# Shaping a minibinder against a lipocalin-like protein

We start with a helical minibinder of 92 residues, sitting against a lipocalin-like domain-containing protein from Aequorivita.

The target sequence: MKKLMSILFIAVFFASCSSDDDNDAVESSIVGAWTLKEANVENPMDINGDGTADPNFMNEVPCFVGTLSFTGDGIYAQTFSNLIVEEVNGEISVECDGTVASTGTYSLNGDQLTVTTTGPDPTTETRTIDLNGNTLKGSIQLGDFGNVELVYNRN

The starting binder: SDKQFLELLKYFIEQDKSLSEEEKEKLKKKLEDSYDKGEDIKEAIVKLAKKRLKNPDLDPKQRAMYAALPIHYYAERGEIEKANEYIQKLVQ

Structure prediction before any mutation:
């Protein structure tokens, strides 16, 4: 029995408990382009069959990639691989099928990032982020993988 | 799909406060006619959205609405860097 599930990352960030202990961090703007480098899951699974359940989801599913952009006048855009998740008798497989994009407006108040998607049925979500120099971190909830820490590097 | 791009652009045109009702109807009719003729409308839709994005009177919400179309277009074609660069160039 196939259960087809597209994982939508319209809201990239949840409240994050992760922190950077480097107290010499330079303040920086969220404005710019960012590339996803790590997706660290709470509940690792051995998806690629190599015998190791790697906490970094991108090592289990190498086709999973993402980008994130913020403009100076309050526009955000993101792209990420569309994931198809199948579960048969408790066995999970993940494939990438194309690219999903999301756009909207944003505001940042301290470490609280609020995004509103574009379209006739917009969603608004507020998340805690960790912006430290050239590193941007946030979290999402991803089904059985639990909380996922997303780590972006500035391009 | 072409139909999804068409309906989204028509919705964005309807929300565009810088267009008169006559201008909105003219643009929507032109797009509908092209779609009904079976033309490859997706590039035309994206081109119109890019043209609207150059309007300095758009507020951020309207800019995000029109920007969605080229970004989705480039993303579905696998041109991820162009999607991101496009946004940066529009604002900077």
């Amino acid at each position: 029995m196939k259960k087809l599930m597209s994982i939508l990352f319209i809201a990239v960030f949840f409240a994050s408990c992760s922190s950077d202990d480097d107290n010499d961090a330079v303040e920086s703007s969220i404005v710019g382009a960012w590339t996803l480098k790590e997706a660290n899951v709470e509940n690792p699974m051995d998806i690629n069959g190599d015998g190791t359940a790697d906490p970094n989801f991108m090592n289990e599913v190498p086709c999973f990639v993402g980008t994130l952009s913020f403009t100076g006048d309050g526009i955000y855009a993101q792209t990420f691989s569309n994931l198809i998740v199948e579960e048969v008798n408790g066995e999970i497989s993940v494939e990438c099928d194309g690219t999903v994009a999301s756009t909207g407006t944003y505001s940042l108040n301290g470490d609280q990032l609020t995004v509103t998607t574009t379209g006739p049925d917009p969603t608004t979500e507020t998340r805690t982020i960790d912006l430290n120099g050239n590193t941007l971190k946030g979290s999402i909830q991803l089904g059985d993988f639990g909380n996922v820490e997303l780590v972006y590097n500035r391009n | 799909s072409d139909k999804q791009f068409l309906e989204l652009l028509k919705y964005f045109i309807e929300q565009d406060k810088s267009l008169s009702e006559e201008e909105k109807e003219k643009l929507k009719k032109k797009l509908e006619d092209s779609y009904d003729k079976g033309e490859d409308i997706k590039e035309a839709i994206v081109k119109l959205a890019k043209k609207r994005l150059k309007n300095p009177d758009l507020d951020p919400k309207q800019r995000a609405m029109y920007a969605a179309l080229p970004i989705h277009y480039y993303a579905e074609r696998g041109e991820i860097e162009k999607a991101n660069e496009y946004i940066q160039k529009l604002v900077q």

Helices 4 and 5 of the binder lie across the target's strands. On helix 4, Ala64 rests on the target's Ile75 and Gly104, Ala68 and Ile71 on its Thr103, His72 on its Ala101, and Ala75 on its Thr99. The binder's Arg63 forms a salt bridge with Asp73 in a target loop.

On helix 5, Ile80, Ile87 and Val91 meet the target's Thr99, Ala77 and Thr71, respectively, while Asn84 hydrogen-bonds to its Thr67. From helix 1, Tyr11 reaches the target's loop at Gly119 and Pro120.

Every structure and every effect on binding here is computed, not measured. Each round makes substitutions in the binder and compares the result with the baseline, our best design so far.

## Round 1: Positions 12, 30 and 87

We change Phe12 to Tyr, Lys30 to Glu and Ile87 to Val, and the design ranks about the same. Tyr12 settles against the target's Gly119, which Phe only grazed, and position 30 has no lasting contact either way. The shorter Val87 keeps the target's Ala77, adds its Ser69 and Gln78, and makes a backbone hydrogen bond with Ser69. The binder's Asn84 also bonds to the target's Thr79. These extra contacts bring no clear predicted gain, so the baseline stays.

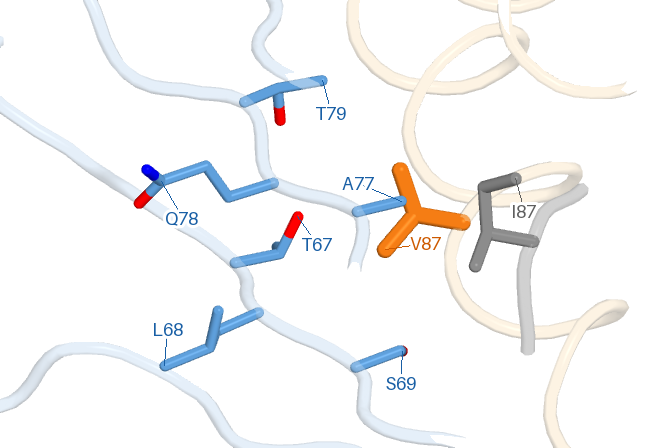
Ile87 to Val near the target's Ser69, Ala77 and Gln78, with the old binder overlaid on the new pose, the old side chain gray, the new one orange and target residues blue. Here and below, any dashes link polar atoms that lie close in one sampled model; some don't hold up in repeat predictions, and the text doesn't count them.

## Round 2: Positions 11, 75, 80 and 84

Tyr11 to Val, Ala75 to Leu, Ile80 to Ser and Asn84 to His are together predicted to impair binding. No reliable placement emerges, so we can reason only from the old contacts. Positions 75 and 80 both lay against the target's Thr99, where Leu may crowd and Ser may leave a gap. Val11 has less reach toward the target's Pro120, and His84 may not reproduce the bond to its Thr67. We keep none of them.

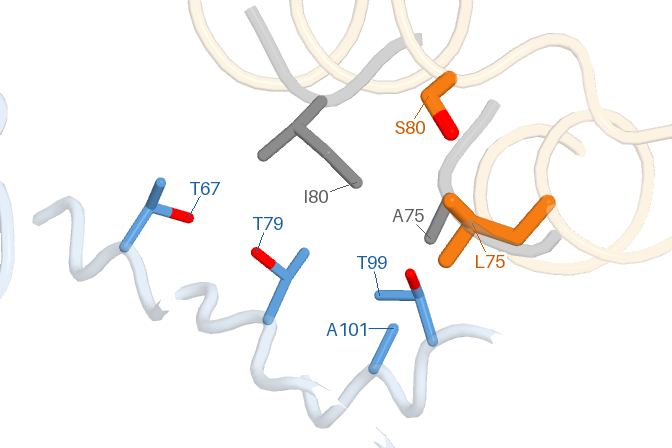
Ala75 to Leu and Ile80 to Ser, with the target's Thr67, Thr79, Thr99 and Ala101.

## Round 3: Positions 65, 72, 80 and 88

With Met65 to Gln, His72 to Phe, Ile80 to Phe and Gln88 to Asn, the design ranks lower. Its position on the target is uncertain. Met65 and Gln88 made only glancing contacts, whereas His72 and Ile80 sat on the target's Ala101 and Thr99. Phenyl rings may fit poorly over those small side chains, though we cannot single out a cause. The baseline holds.

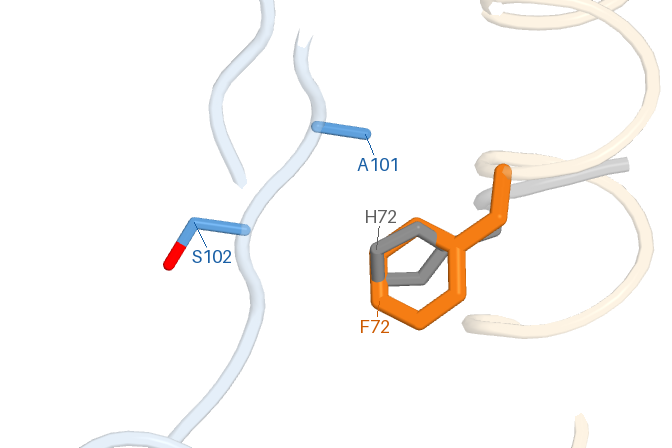
His72 to Phe, with the target's Ala101 and Ser102.

## Round 4: Positions 40, 65 and 72

The combination of Asp40 to Asn, Met65 to Phe and His72 to Asp is expected to hurt. Again there is no dependable pose. Asp40 sits in a binder loop without a regular partner, Met65 skimmed the target's Thr118, and His72 covered its Ala101. Those contacts do not reveal what causes the drop, and we set the variant aside.

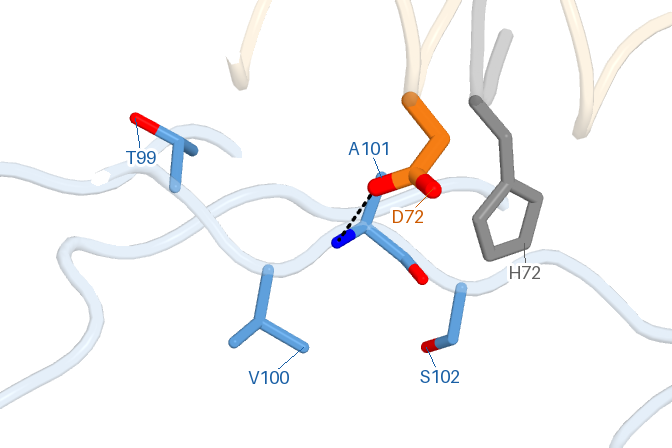
His72 to Asp, with the target's strand from Thr99 to Ser102.

## Round 5: Positions 12, 59, 72 and 88

Now we take Phe12 to Tyr, Asp59 to Glu, His72 to Asp and Gln88 to Glu, and predicted affinity is higher. Tyr12 brushes the target's Thr118 and Gly119, Glu88 brushes its Ala33 and Asn155, and loop position 59 remains free. Asp72 has only a faint hold on the target's Ala101, and the binder's Val91 loses the target's Thr71.

The contacts hardly explain the gain. We do learn that Asp72, also present in round 4, can belong to a better-ranked design. All four substitutions enter the baseline.

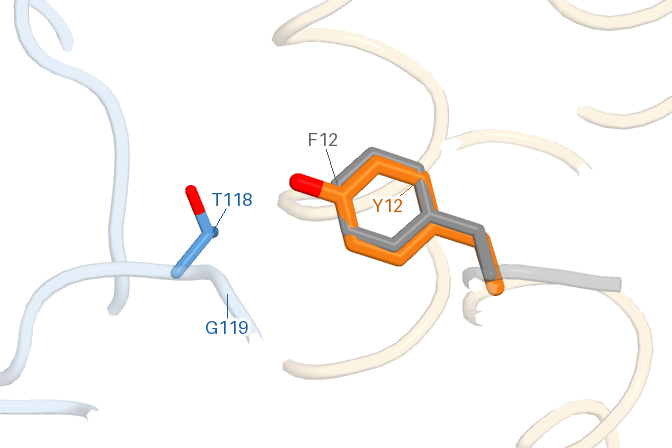
Phe12 to Tyr, with the target's Thr118 and Gly119.

## Round 6: Positions 60, 63 and 65

Pro60 to Asn, Arg63 to Leu and Met65 to Phe are computed to be strongly unfavorable as a set. The binder no longer docks convincingly. Pro60 had leaned on the target's Asp73, and Met65 on its Thr118. Arg63 both paired with that Asp73 and lay against the target's Ile75. Leucine can supply a nonpolar surface but no positive charge, so the lost salt bridge is a plausible cause. Nothing carries forward.

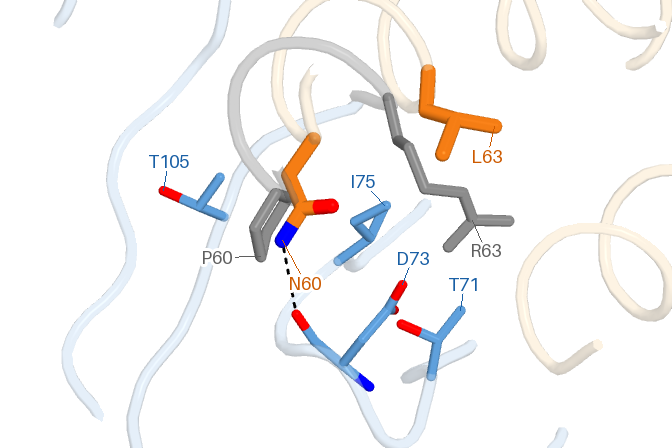
Pro60 to Asn and Arg63 to Leu, with the target's Thr71, Asp73, Ile75 and Thr105.

## Round 7: Positions 61, 64 and 68

After Lys61 to Arg, Ala64 to Met and Ala68 to Glu, the design ranks far lower. Its pose is unresolved. Lys61 merely grazed the target's Thr105, but the two alanines sat directly on its Ile75, Gly104 and Thr103. A methyl group lets a helix approach a sheet closely, and longer side chains probably hold the two apart. We keep the baseline.

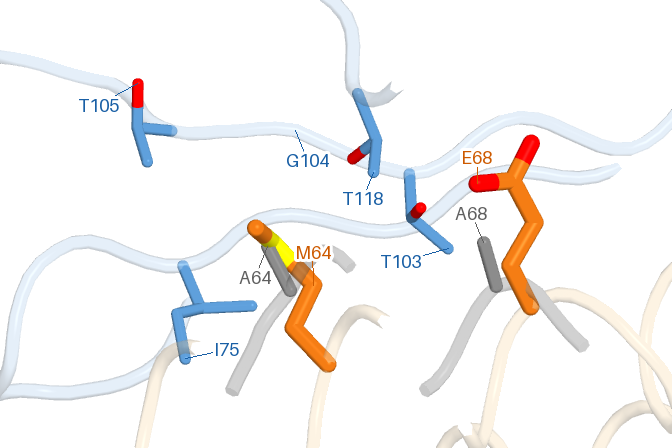
Ala64 to Met and Ala68 to Glu, with the target's Ile75, Thr103 and Gly104.

## Round 8: Positions 11, 67 and 90

Changing Tyr11 to Trp, Ala67 to Pro and Leu90 to Lys is predicted to impair binding severely. We get no trustworthy complex. Trp is bulkier than the Tyr that rested on the target's Gly119 and Pro120, and Lys adds charge where Leu skimmed its Thr71. Ala67 only brushed the target's Thr103, but proline lacks a backbone amide hydrogen and could distort helix 4. All three are dropped.

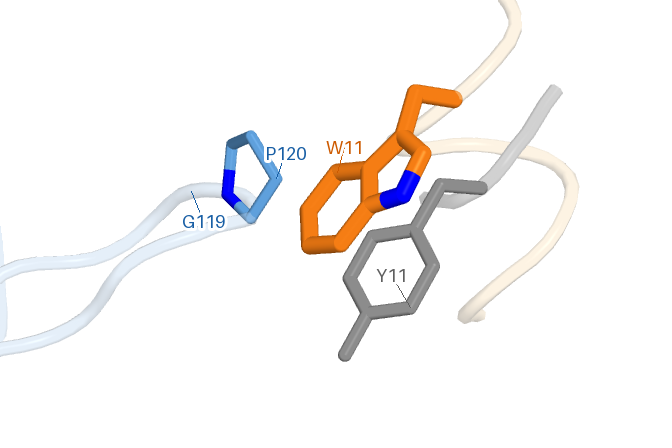
Tyr11 to Trp, with the target's Gly119 and Pro120.

## Round 9: Positions 63, 64, 65 and 87

Predicted affinity is much lower with Arg63 to Gln, Ala64 to Asp, Met65 to Phe and Ile87 to Trp. No pose is convincing. Gln63 cannot form the salt bridge with the target's Asp73, and Asp64 brings charge to a snug spot on its Ile75 and Gly104. Trp87 may be too large over the target's Ala77, while Phe65 alters the contact with its Thr118. Several could contribute, and the baseline stands.

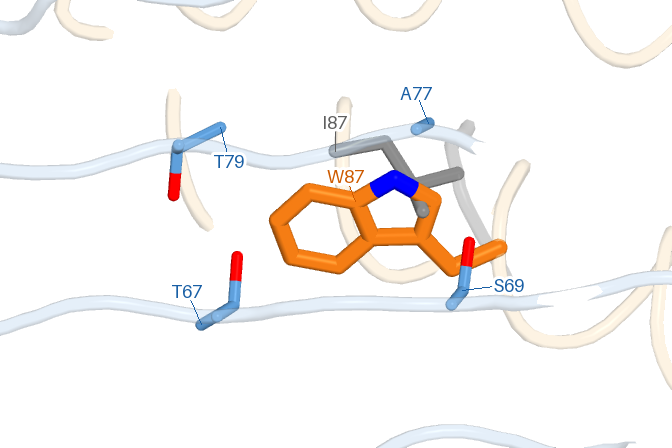
Ile87 to Trp, with the target's Thr67, Ser69, Ala77 and Thr79.

## Round 10: Position 86

A single substitution, Tyr86 to Glu, is expected to help greatly. Neither side chain has a stable contact with the target, so direct contacts cannot explain it. Glutamate is comfortable in helices and might steady helix 5 or its fit within the binder, but that is conjecture. Glu86 joins the baseline.

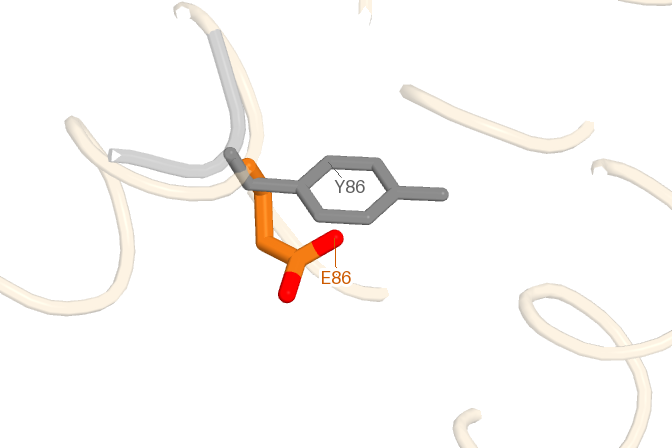
Tyr86 to Glu, with no target residue near enough to draw.

## Round 11: Positions 4, 11 and 60

With Gln4 to Lys, Tyr11 to Leu and Pro60 to Asn, the design ranks lower. Position 4 stays out of contact, and Leu11 keeps the target's Pro120 but gives up its Gly119. Asn60 still lies against the target's Asp73, now bonding to its backbone and also touching Ile75.

Elsewhere, the binder's Leu8 reaches the target's Pro120, and Ala64 gains a backbone hydrogen bond with the target's Thr103. The binder's Tyr12 trades a bond to the target's Thr118 for one to the Gly119 backbone. New contacts evidently do not guarantee a higher rank, and we discard the variant.

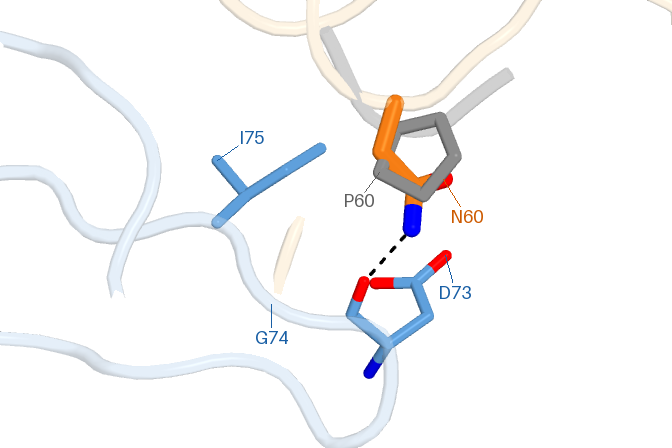
Pro60 to Asn, with the target's Asp73, Gly74 and Ile75.

## Round 12: Position 81

Glu81 to Asp leaves predicted affinity essentially unchanged. This shortens a helix 5 side chain while preserving its charge, and neither form engages the target consistently. Glu81 stays.

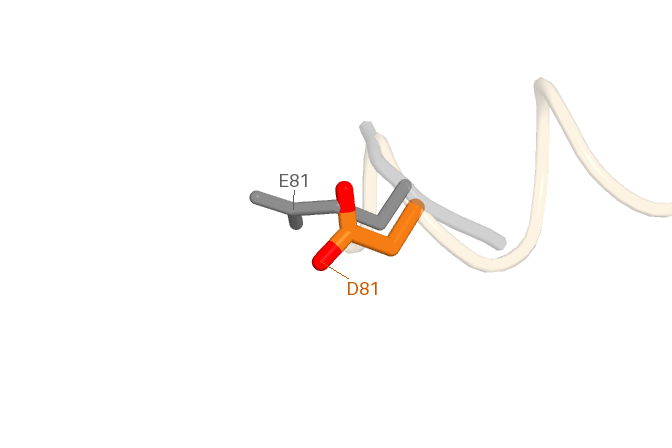
Glu81 to Asp, with no target residue within drawing range.

## Round 13: Positions 5, 65 and 87

Together, Phe5 to Leu, Met65 to Phe and Ile87 to Val are computed to be favorable. Position 5 has no regular partner, and Phe65 touches the target's Thr118 more lightly than Met did. Where Ile87 rested on the target's Ala77, Val87 also meets its Thr67, Leu68, Ser69 and Gln78, with a backbone hydrogen bond to Ser69.

The binder's Asn84 bonds to the target's Thr79, and Ala75 settles on the target's Thr99. On helix 1, Leu8 picks up the target's Pro120, as Tyr11 leaves that loop and Tyr12 loses its bond to the target's Thr118.

Valine may let helix 5 sit closer, but similar contacts gave no gain in round 1, so we cannot credit it alone. All three carry forward.

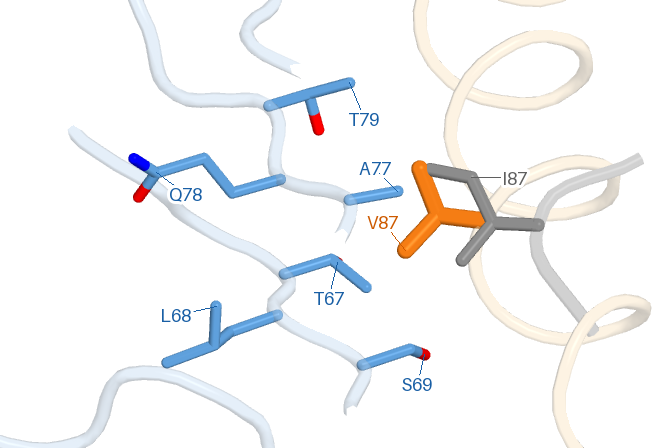
Ile87 to Val, with the target's Thr67 to Ser69 and Ala77 to Thr79.

## Round 14: Positions 12, 68 and 71

The design ranks far lower with Tyr12 to Val, Ala68 to Asn and Ile71 to Tyr. It has no reliable pose. Val12 shortens a side chain that skimmed the target's Thr118 and Gly119. Asn68 enlarges the residue on the target's Thr103, and Tyr71 adds a ring where Ile lightly met its Ala77, Thr79, Ala101 and Thr103. Crowding under helix 4 is a reasonable inference, echoing round 7. The baseline remains.

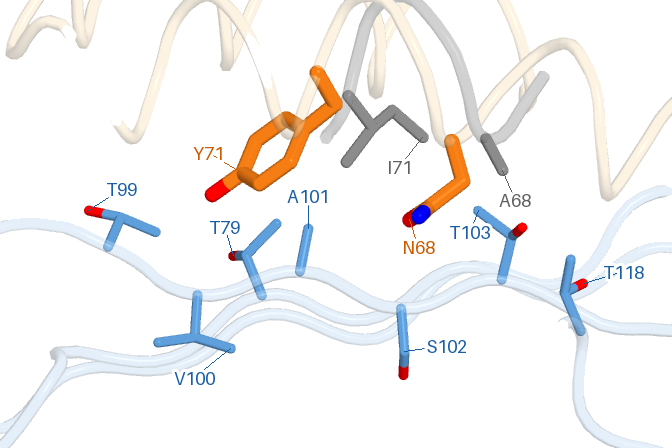
Ile71 to Tyr and Ala68 to Asn, with the target's Thr79, Ala101 and Thr103.

## Round 15: Position 65

Phe65 to Asn is computed to be about neutral. Asn grazes the target's Thr118, as Phe did, and also its Gly119. The binder's Tyr11 replaces Leu8 on the target's Pro120, while Tyr12 lies against the target's Gly119 and bonds to its backbone. The ring at 65 therefore seems dispensable, though Phe stays in the baseline.

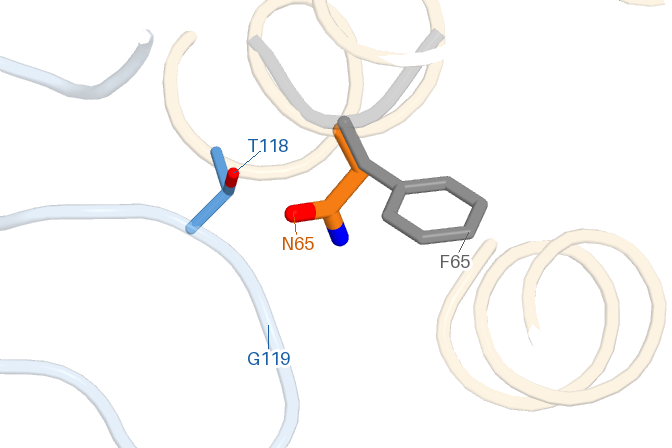
Phe65 to Asn, with the target's Thr118 and Gly119.

## What this target wants

The best design comes from round 13. It ranks far above the start and has a confidently predicted interface. It carries Leu5, Tyr12, Glu59, Phe65, Asp72, Glu86, Val87 and Glu88.

The final sequence: SDKQLLELLKYYIEQDKSLSEEEKEKLKKKLEDSYDKGEDIKEAIVKLAKKRLKNPDLEPKQRAFYAALPIDYYAERGEIEKANEEVEKLVQ

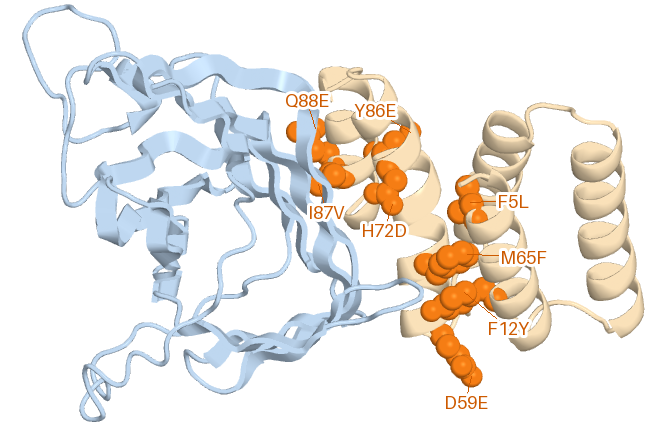
The final complex, with the target pale blue, the binder pale orange and side chains that differ from the start as orange spheres.

The predictions favor compact side chains against this threonine-rich sheet. On helix 4, that means alanine at 64 over the target's Ile75 and Gly104, at 68 over its Thr103, and at 75 over its Thr99. The positive charge of Arg63 suits the target's Asp73.

On helix 5, they favor branched nonpolar residues: Ile80 on the target's Thr99, Val87 between its Ser69 and Ala77, and Val91 on its Gly32, Ala33 and Thr71. Asn84 supplies a hydrogen bond to the target's Thr79. From helix 1, nonpolar Leu8 covers the target's Gly119 and Pro120. Position 65 accepts either Phe or Asn, and Glu at 86 brings a large predicted gain without steady target contact.

The predictions argue against removing the charge at 63, adding bulk or charge at the contacting alanines, placing large rings at 71, 80 or 87, and putting proline in the middle of helix 4. Each warning comes from substitutions made in combination, so treat them as patterns, with the individual causes still uncertain.